# Side-chain variants of a minibinder against RsfS

The target was the ribosomal silencing factor RsfS from Veillonellaceae: METNIEIICKALSSKKSVLIRVLNVRGLTSIADDFILATTRNKKQAQAAADEVEEKAGEIGLHPLRREGYQEGDWILLDFGDVIVHIFTDEERRRYDFDTLWKEAPVEEYHETGDDNE

The starting design was a minibinder of 93 residues: GLKELYDLAKEAENLINKQYNEKIAKPKTKKQELHFKAKYKMGIALLKVVNYKVKLLREAKDLSPEERKKIKEKLKKQYEKLIKWVRKKMAEN

The predicted pose of the binder on its target:
């Protein structure tokens, strides 16, 4: 019932990631079907979010092919094949404005369960 | 074998570097400079994603010739689409 994307977004949110966006990149690149962009306050939070994503995805047998940038923590990339997760610090995301590079992609913002109703 | 994929990887890398260097060499605002750098960083990140998949193909030992060919063609398309994306994005100001 719960999709891989939902599991990943929930893990990101549980570690206080914000600006969680799912970009449908199928028409723009063939590298992945979707990018998930998330923002954290600092490098330690980015690492914690990446760890939680790997843990929760791992519970359903989903493991990244590759992880990039973990030690630096400014921009962590988790490559799950069909989905690529990009976890940025707030400073990195604002400084470079990565969201505009993919402005042509259909986008959905992830909201925590109950955000609008509670 | 994999020579075609290695050639495409090099073509993509050269394109990313060449177009970034051309943009950064011209007069630009600080905002433009950061924008060009963002394109460069993303292009390199995606190149690394595809390059790693080629490494996995190279190291795989249990694939049939048909499976290898199918994966090779998929990776070829990934490089080609990356090159196309870079040309489009790097041409923008």
């Amino acid at each position: 019932m719960e999709t891989n994307i939902e599991i990943i977004c929930k893990a990101l949110s549980s570690k206080k990631s914000v600006l969680i966006r799912v970009l449908n990149v199928r028409g723009l690149t063939s590298i992945a079907d979707d990018f998930i962009l998330a923002t954290t306050r600092n490098k330690k939070q980015a690492q914690a979010a990446a760890d939680e994503v790997e843990e929760k995805a791992g519970e359903i047998g989903l493991h990244p092919l590759r992880r990039e940038g973990y030690q630096e923590g400014d921009w962590i990339l988790l490559d799950f094949g069909d989905v690529i997760v990009h976890i940025f610090t707030d400073e990195e995301r604002r400084r470079y404005d990565f969201d505009t590079l993919w402005k042509e992609a259909p986008v959905e913002e992830y909201h925590e369960t109950g955000d609008d109703n509670e | 074998g994999l020579k075609e994929l290695y050639d495409l990887a090099k073509e993509a890398e050269n394109l990313i570097n060449k177009q970034y260097n051309e943009k950064i060499a011209k007069p630009k605002t600080k905002k433009q400079e950061l924008h060009f750098k963002a394109k460069y960083k993303m292009g390199i990140a995606l190149l690394k994603v595809v390059n790693y998949k080629v490494k996995l193909l190279r190291e795989a030992k249990d694939l049939s010739p048909e499976e290898r060919k199918k994966i090779k063609e998929k990776l070829k398309k990934q490089y080609e689409k990356l090159i196309k994306w870079v040309r489009k994005k790097m041409a923008e100001n």

The site on RsfS combined a largely hydrophobic stretch of strands (Trp75, Leu77, Ile84, His86), a helical patch (Tyr96, Phe98, Leu101, Trp102) and a loop carrying Ser30 and Ile31. It also included charged residues such as Arg66, Asp79, Arg95 and Glu104. The binder laid its second helix across this surface, with further contacts from its third.

All structures and binding effects described here were computed, not measured, and however plausible, they remain predictions. Each design carried one mutation of the current lead, initially the starting design, and was compared with it.

## 1. K37Y

In helix 2, binder Lys37 lay against target Tyr96. Binding after K37Y was predicted to be much weaker. The variant could not be placed reliably on the target, so no contacts explained the loss, although a rigid ring may be hard to accommodate beside Tyr96.

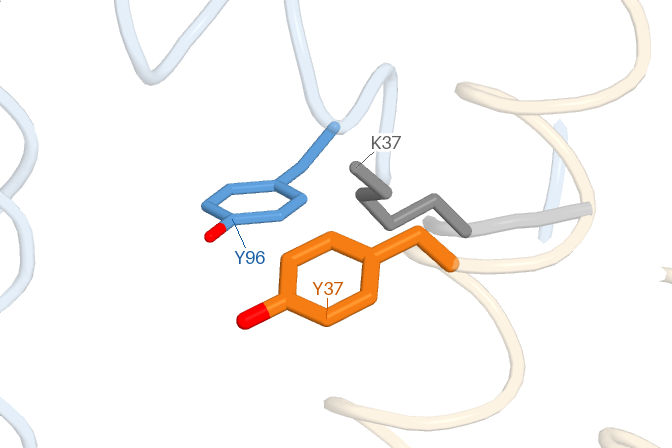
K37Y beside target Tyr96, with the old side chain in gray, the new one in orange and the target in blue. In every panel, a dashed line is a polar contact in that particular model; only those that persist from model to model count as bonds in the text.

## 2. L46I

Binder Leu46, also in helix 2, touched target Ile31 and Trp102. With L46I, the complex was expected to be far less stable, and no dependable binding mode emerged. Isoleucine matches leucine in size but branches nearer the backbone, which suggests that shape mattered here.

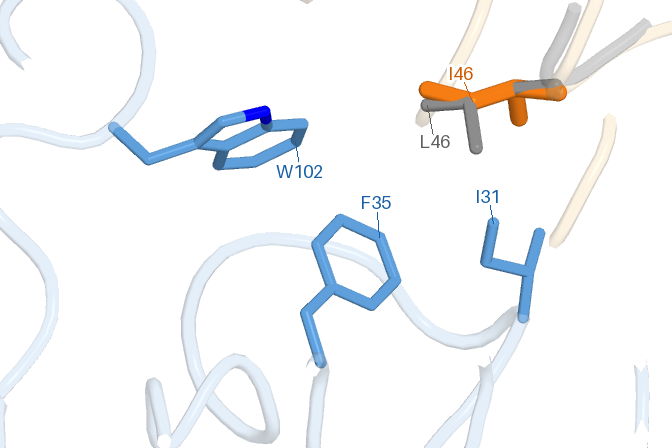
L46I with target Ile31, Phe35 and Trp102.

## 3. L46M

The same leucine, against target Ile31 and Trp102, was changed to methionine. For predicted binding, L46M was highly detrimental, leaving the binder's position uncertain. A longer, unbranched chain may not fill the space as leucine's forked tip does.

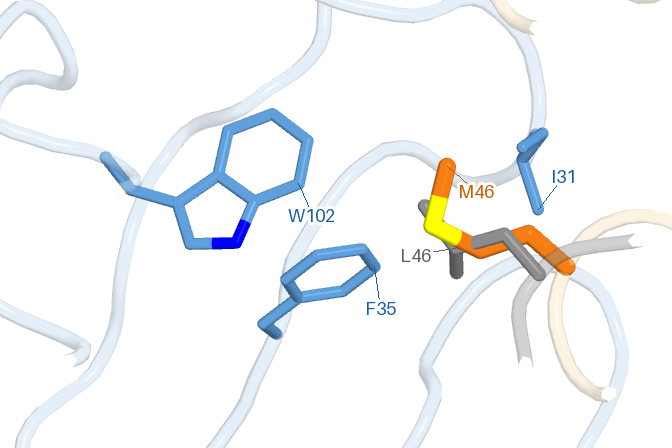
L46M among target Ile31, Phe35 and Trp102.

## 4. Y52E

Further along helix 2, binder Tyr52 rested on Arg66 in a target strand. Modelled binding after Y52E was far weaker, with no trustworthy arrangement of the partners. Glutamate could in principle pair with arginine, but the broad face of the ring was probably worth more than that charge.

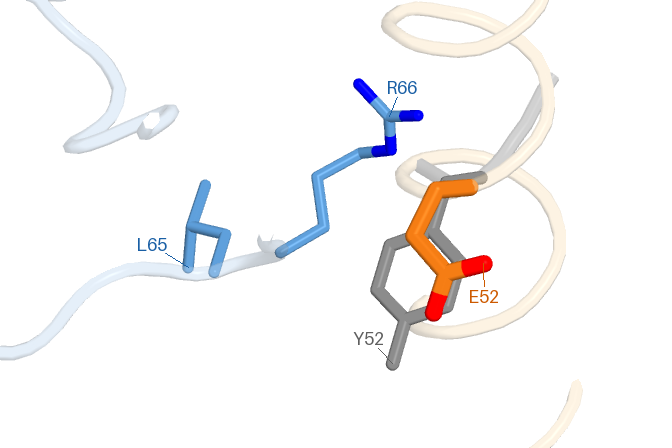
Y52E near target Leu65 and Arg66.

## 5. M42I

Binder Met42 reached from helix 2 into a cluster of target Trp75, His86, Leu101 and Trp102. Once the binder acquired M42I, the computed complex was much less stable and its geometry unresolved. A shorter, beta-branched side chain plausibly could not span that cluster.

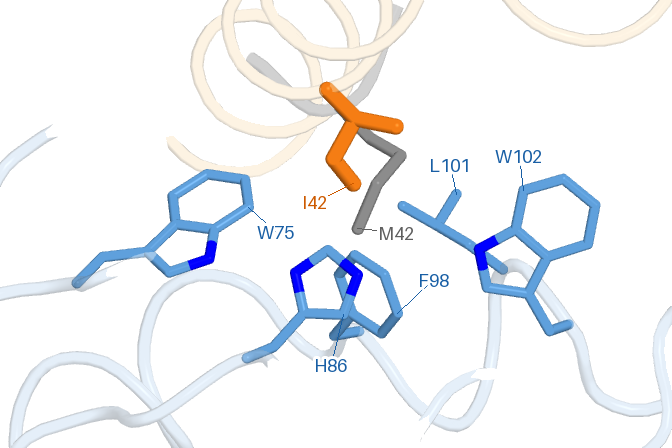
M42I with target Trp75, His86, Phe98, Leu101 and Trp102.

## 6. M42L

Leucine was next to replace Met42 in that mostly aromatic target pocket. As far as binding went, M42L was predicted to be very harmful, and again gave no reliable complex. Since leucine is not beta-branched, the likelier requirement was methionine's slender, flexible reach.

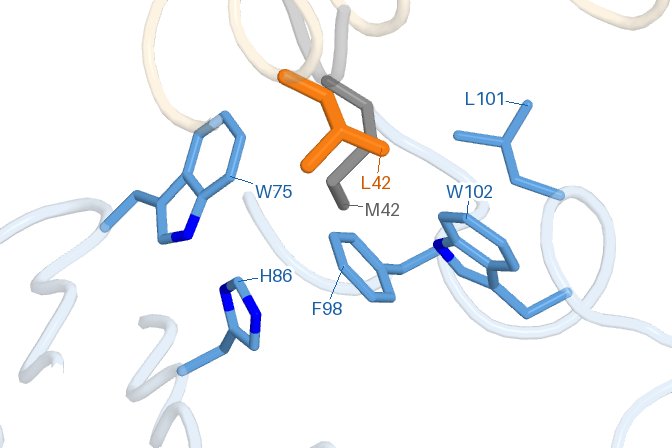
M42L among target Trp75, His86, Phe98, Leu101 and Trp102.

## 7. L34E

Earlier in helix 2, binder Leu34 leaned on target Arg95 and Tyr96. Predicted binding after L34E was weaker. The glutamate only grazed Arg95 and no longer met Tyr96, so it apparently gave up nonpolar contact without earning a salt bridge.

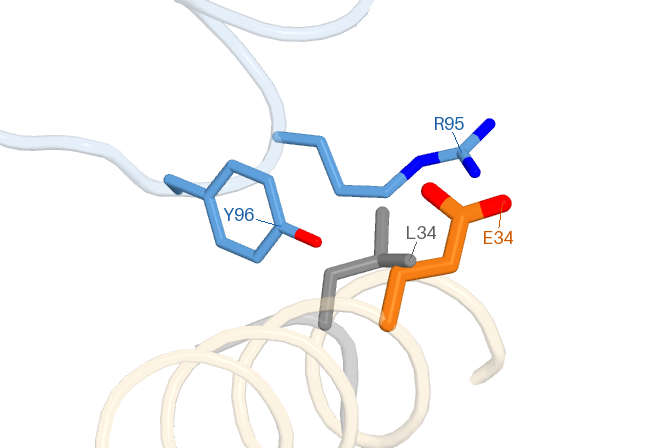
L34E beside target Arg95 and Tyr96.

## 8. A38I

Binder Ala38, in helix 2, set its methyl group against target Tyr96 and Phe98. With A38I, the complex was expected to be much less stable. No convincing placement was found, possibly because isoleucine needed more room than the two rings allowed.

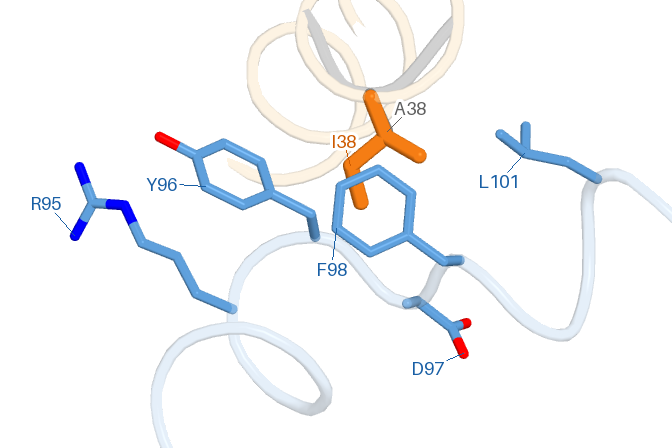
A38I superimposed on the earlier design's pose, with target Arg95, Tyr96, Asp97, Phe98 and Leu101.

## 9. A38V

Valine made a smaller addition to the alanine facing target Tyr96 and Phe98. In the prediction, A38V was strongly detrimental, and the interface could not be defined. Even modest branching may have held the helix off the target. The starting design was still the current lead.

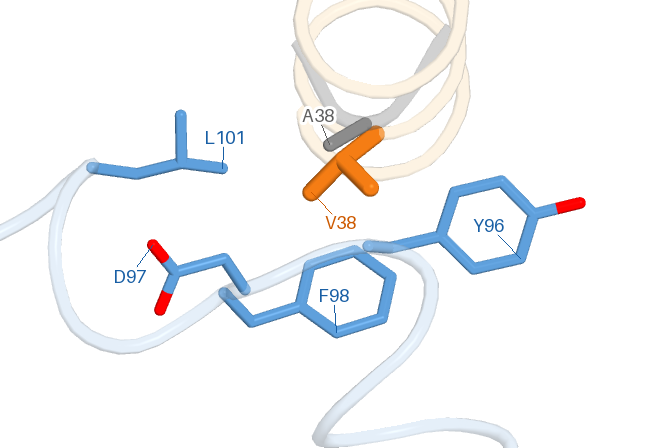
A38V superimposed on the earlier design's pose, with target Tyr96, Asp97, Phe98 and Leu101.

## 10. K37E

This mutation reversed the charge of binder Lys37, which lay against target Tyr96. Binding after K37E was predicted to be much stronger, and this design became the current lead.

Glu37 kept the packing against Tyr96 and added a hydrogen bond to it. A carboxylate is a good acceptor for a tyrosine hydroxyl, which may explain the gain. It came even though binder Leu34 lost contact with target Tyr96 and binder Lys41 lost its salt bridge to target Glu92.

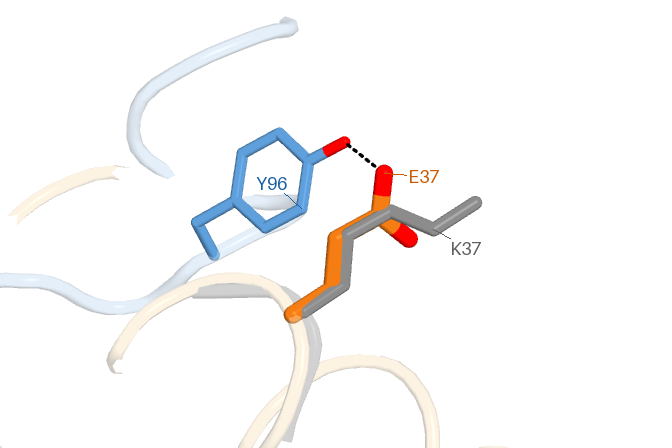
K37E beside target Tyr96.

## 11. K53R

Binder Lys53, in helix 2, hydrogen-bonded to the backbone of target Ile31. With K53R added, the modelled complex was more stable, so the current lead now carried both K37E and K53R.

Arg53 hydrogen-bonded to the backbones of target Ile31 and Gly81, lay against Ile31 and formed a salt bridge with Asp79. Its guanidinium group could probably serve more partners at once than lysine's amine. Binder Leu56 also gained contact with target Leu65, while binder Lys41, Lys48 and Val49 lost their respective interactions with target Trp75, Glu68 and Ile31.

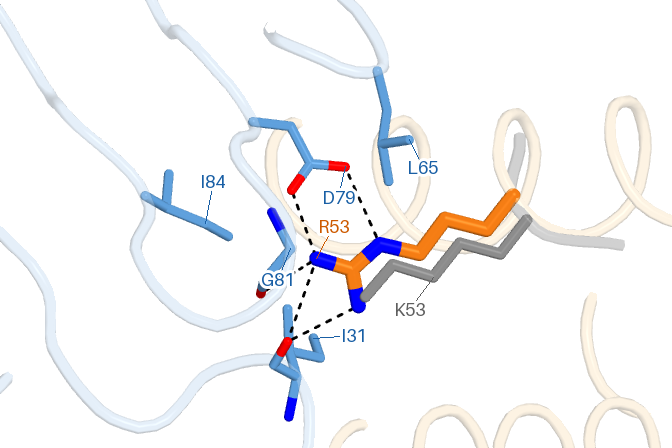
K53R with target Ile31, Leu65, Asp79, Gly81 and Ile84.

## 12. R53H

Histidine replaced the arginine that linked target Ile31, Asp79 and Gly81. For computed binding, R53H was highly detrimental. His53 made only a hydrogen bond to Asp79. Being shorter and mostly uncharged, it presumably could neither reach both loops nor keep the salt bridge. Binder Lys48 and Val49 regained target Glu68 and Ile31, but that did not compensate.

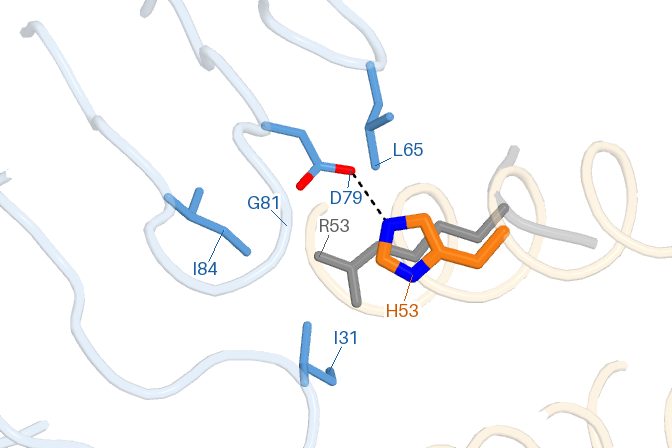
R53H near target Ile31, Asp79 and Gly81.

## 13. R53D

Here aspartate took the place of binder Arg53, the salt-bridge partner of target Asp79. Binding after R53D was expected to be far weaker, and the model settled on no reliable orientation. A short acidic side chain would be unable to donate the backbone hydrogen bonds and would probably repel Asp79.

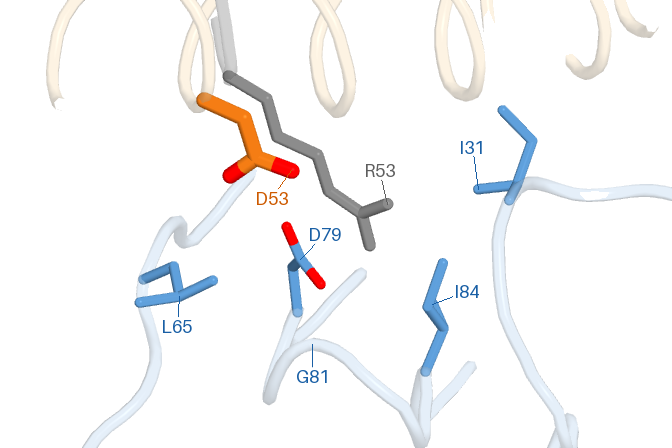
R53D near target Ile31, Asp79 and Gly81.

## 14. L46A

In the current lead, Leu46 contacted target Ile31, Phe35 and Trp102. With L46A, the predicted complex was less stable. Ala46 merely brushed Ile31, and binder Met42 and Val50 lost contact with target His86 and Ile31, consistent with an underfilled hydrophobic core. The penalty was milder than for isoleucine or methionine, but those were tested on a different lead, so alanine need not be the better substitute.

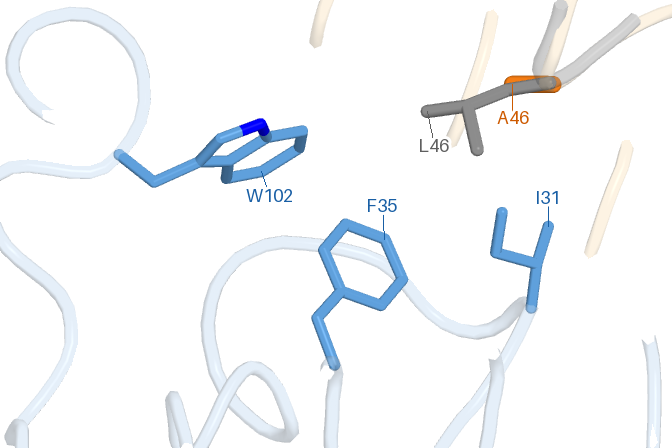
L46A with target Ile31, Phe35 and Trp102.

## 15. M42I

M42I was tried again, now alongside Glu37 and Arg53, in a lead whose Met42 touched target Trp75, His86, Phe98, Leu101 and Trp102. For binding, it was predicted to be strongly detrimental.

This time the contacts could be read: Ile42 kept Trp75, Phe98 and Leu101 but lost His86 and Trp102, supporting the idea that reach mattered. Binder Glu37 also lost its hydrogen bond to target Tyr96, and binder Leu34 its contact with target Arg95, so the disturbance seemed to spread along the helix.

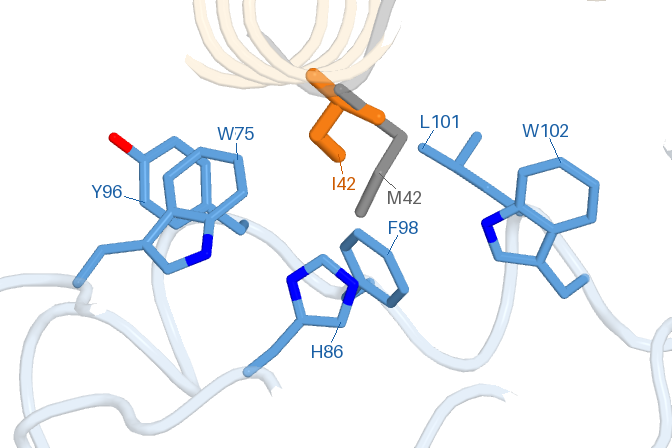
M42I with target Trp75, His86, Tyr96, Phe98, Leu101 and Trp102.

## 16. K39V

Binder Lys39, in helix 2, lay along target Leu101. Predicted binding after K39V was about the same, and the mutation was not kept. Val39 hardly reached Leu101, but binder Ala38 gained contact with that residue, which may have offset the loss.

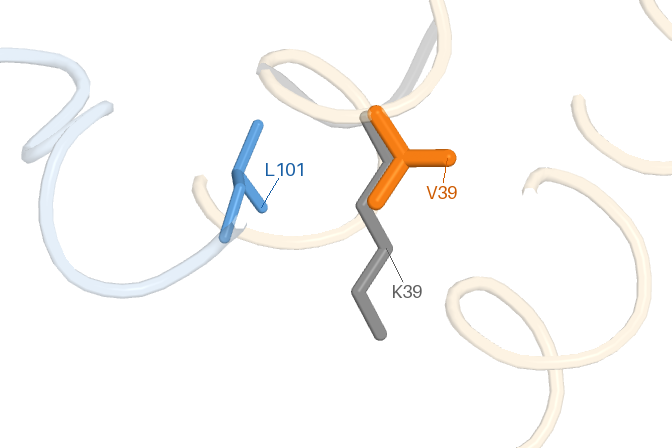
K39V beside target Leu101.

## 17. R53A

Alanine reduced binder Arg53, which engaged target Ile31, Asp79 and Gly81, to a methyl group. With R53A, the complex was expected to be far less stable, and no credible docking remained. As alanine adds neither bulk nor charge, losing arginine's interactions was the likely cause.

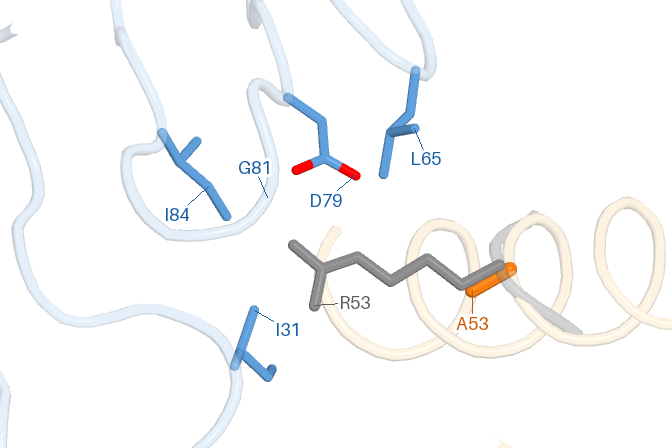
R53A superimposed on the earlier design's pose, near target Ile31, Asp79 and Gly81.

## The best design and what RsfS favors

The best design of the series carried K37E and K53R and was predicted to bind far better than the start, with a confidently modelled interface: GLKELYDLAKEAENLINKQYNEKIAKPKTKKQELHFEAKYKMGIALLKVVNYRVKLLREAKDLSPEERKKIKEKLKKQYEKLIKWVRKKMAEN

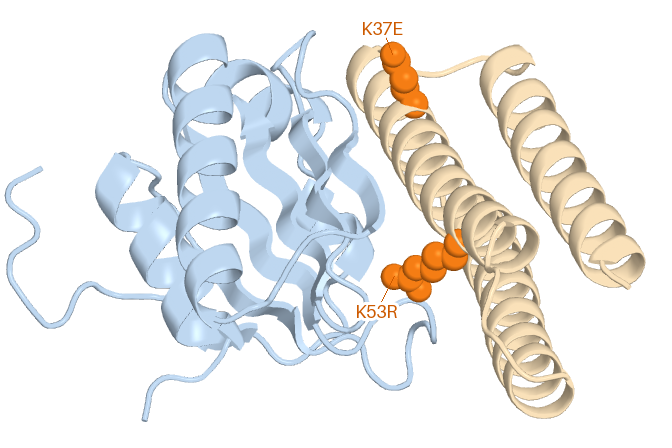
The final complex, with the target in pale blue, the binder in pale orange and the side chains that differ from the start as orange spheres.

The predictions favored a closely fitted hydrophobic center on binder helix 2: a small alanine at 38 against target Tyr96 and Phe98, a flexible methionine at 42 reaching target His86 and Trp102, and leucine at 46 against target Ile31, Phe35 and Trp102. On either side they favored polar anchors, with glutamate at 37 bonding to target Tyr96 and arginine at 53 joining target Asp79 to the loop backbones. Binder position 39 tolerated valine. In helix 3, binder Gln78, Trp85 and Lys89 also met the target, but their importance was not tested.

The predictions argued against larger branched residues at binder position 38, isoleucine or leucine at 42, reshaping or shrinking Leu46, tyrosine at 37, and short or acidic residues at 53. They also disfavored glutamate in place of Leu34 or Tyr52, where a neighboring target arginine was not enough reason to trade packing for charge.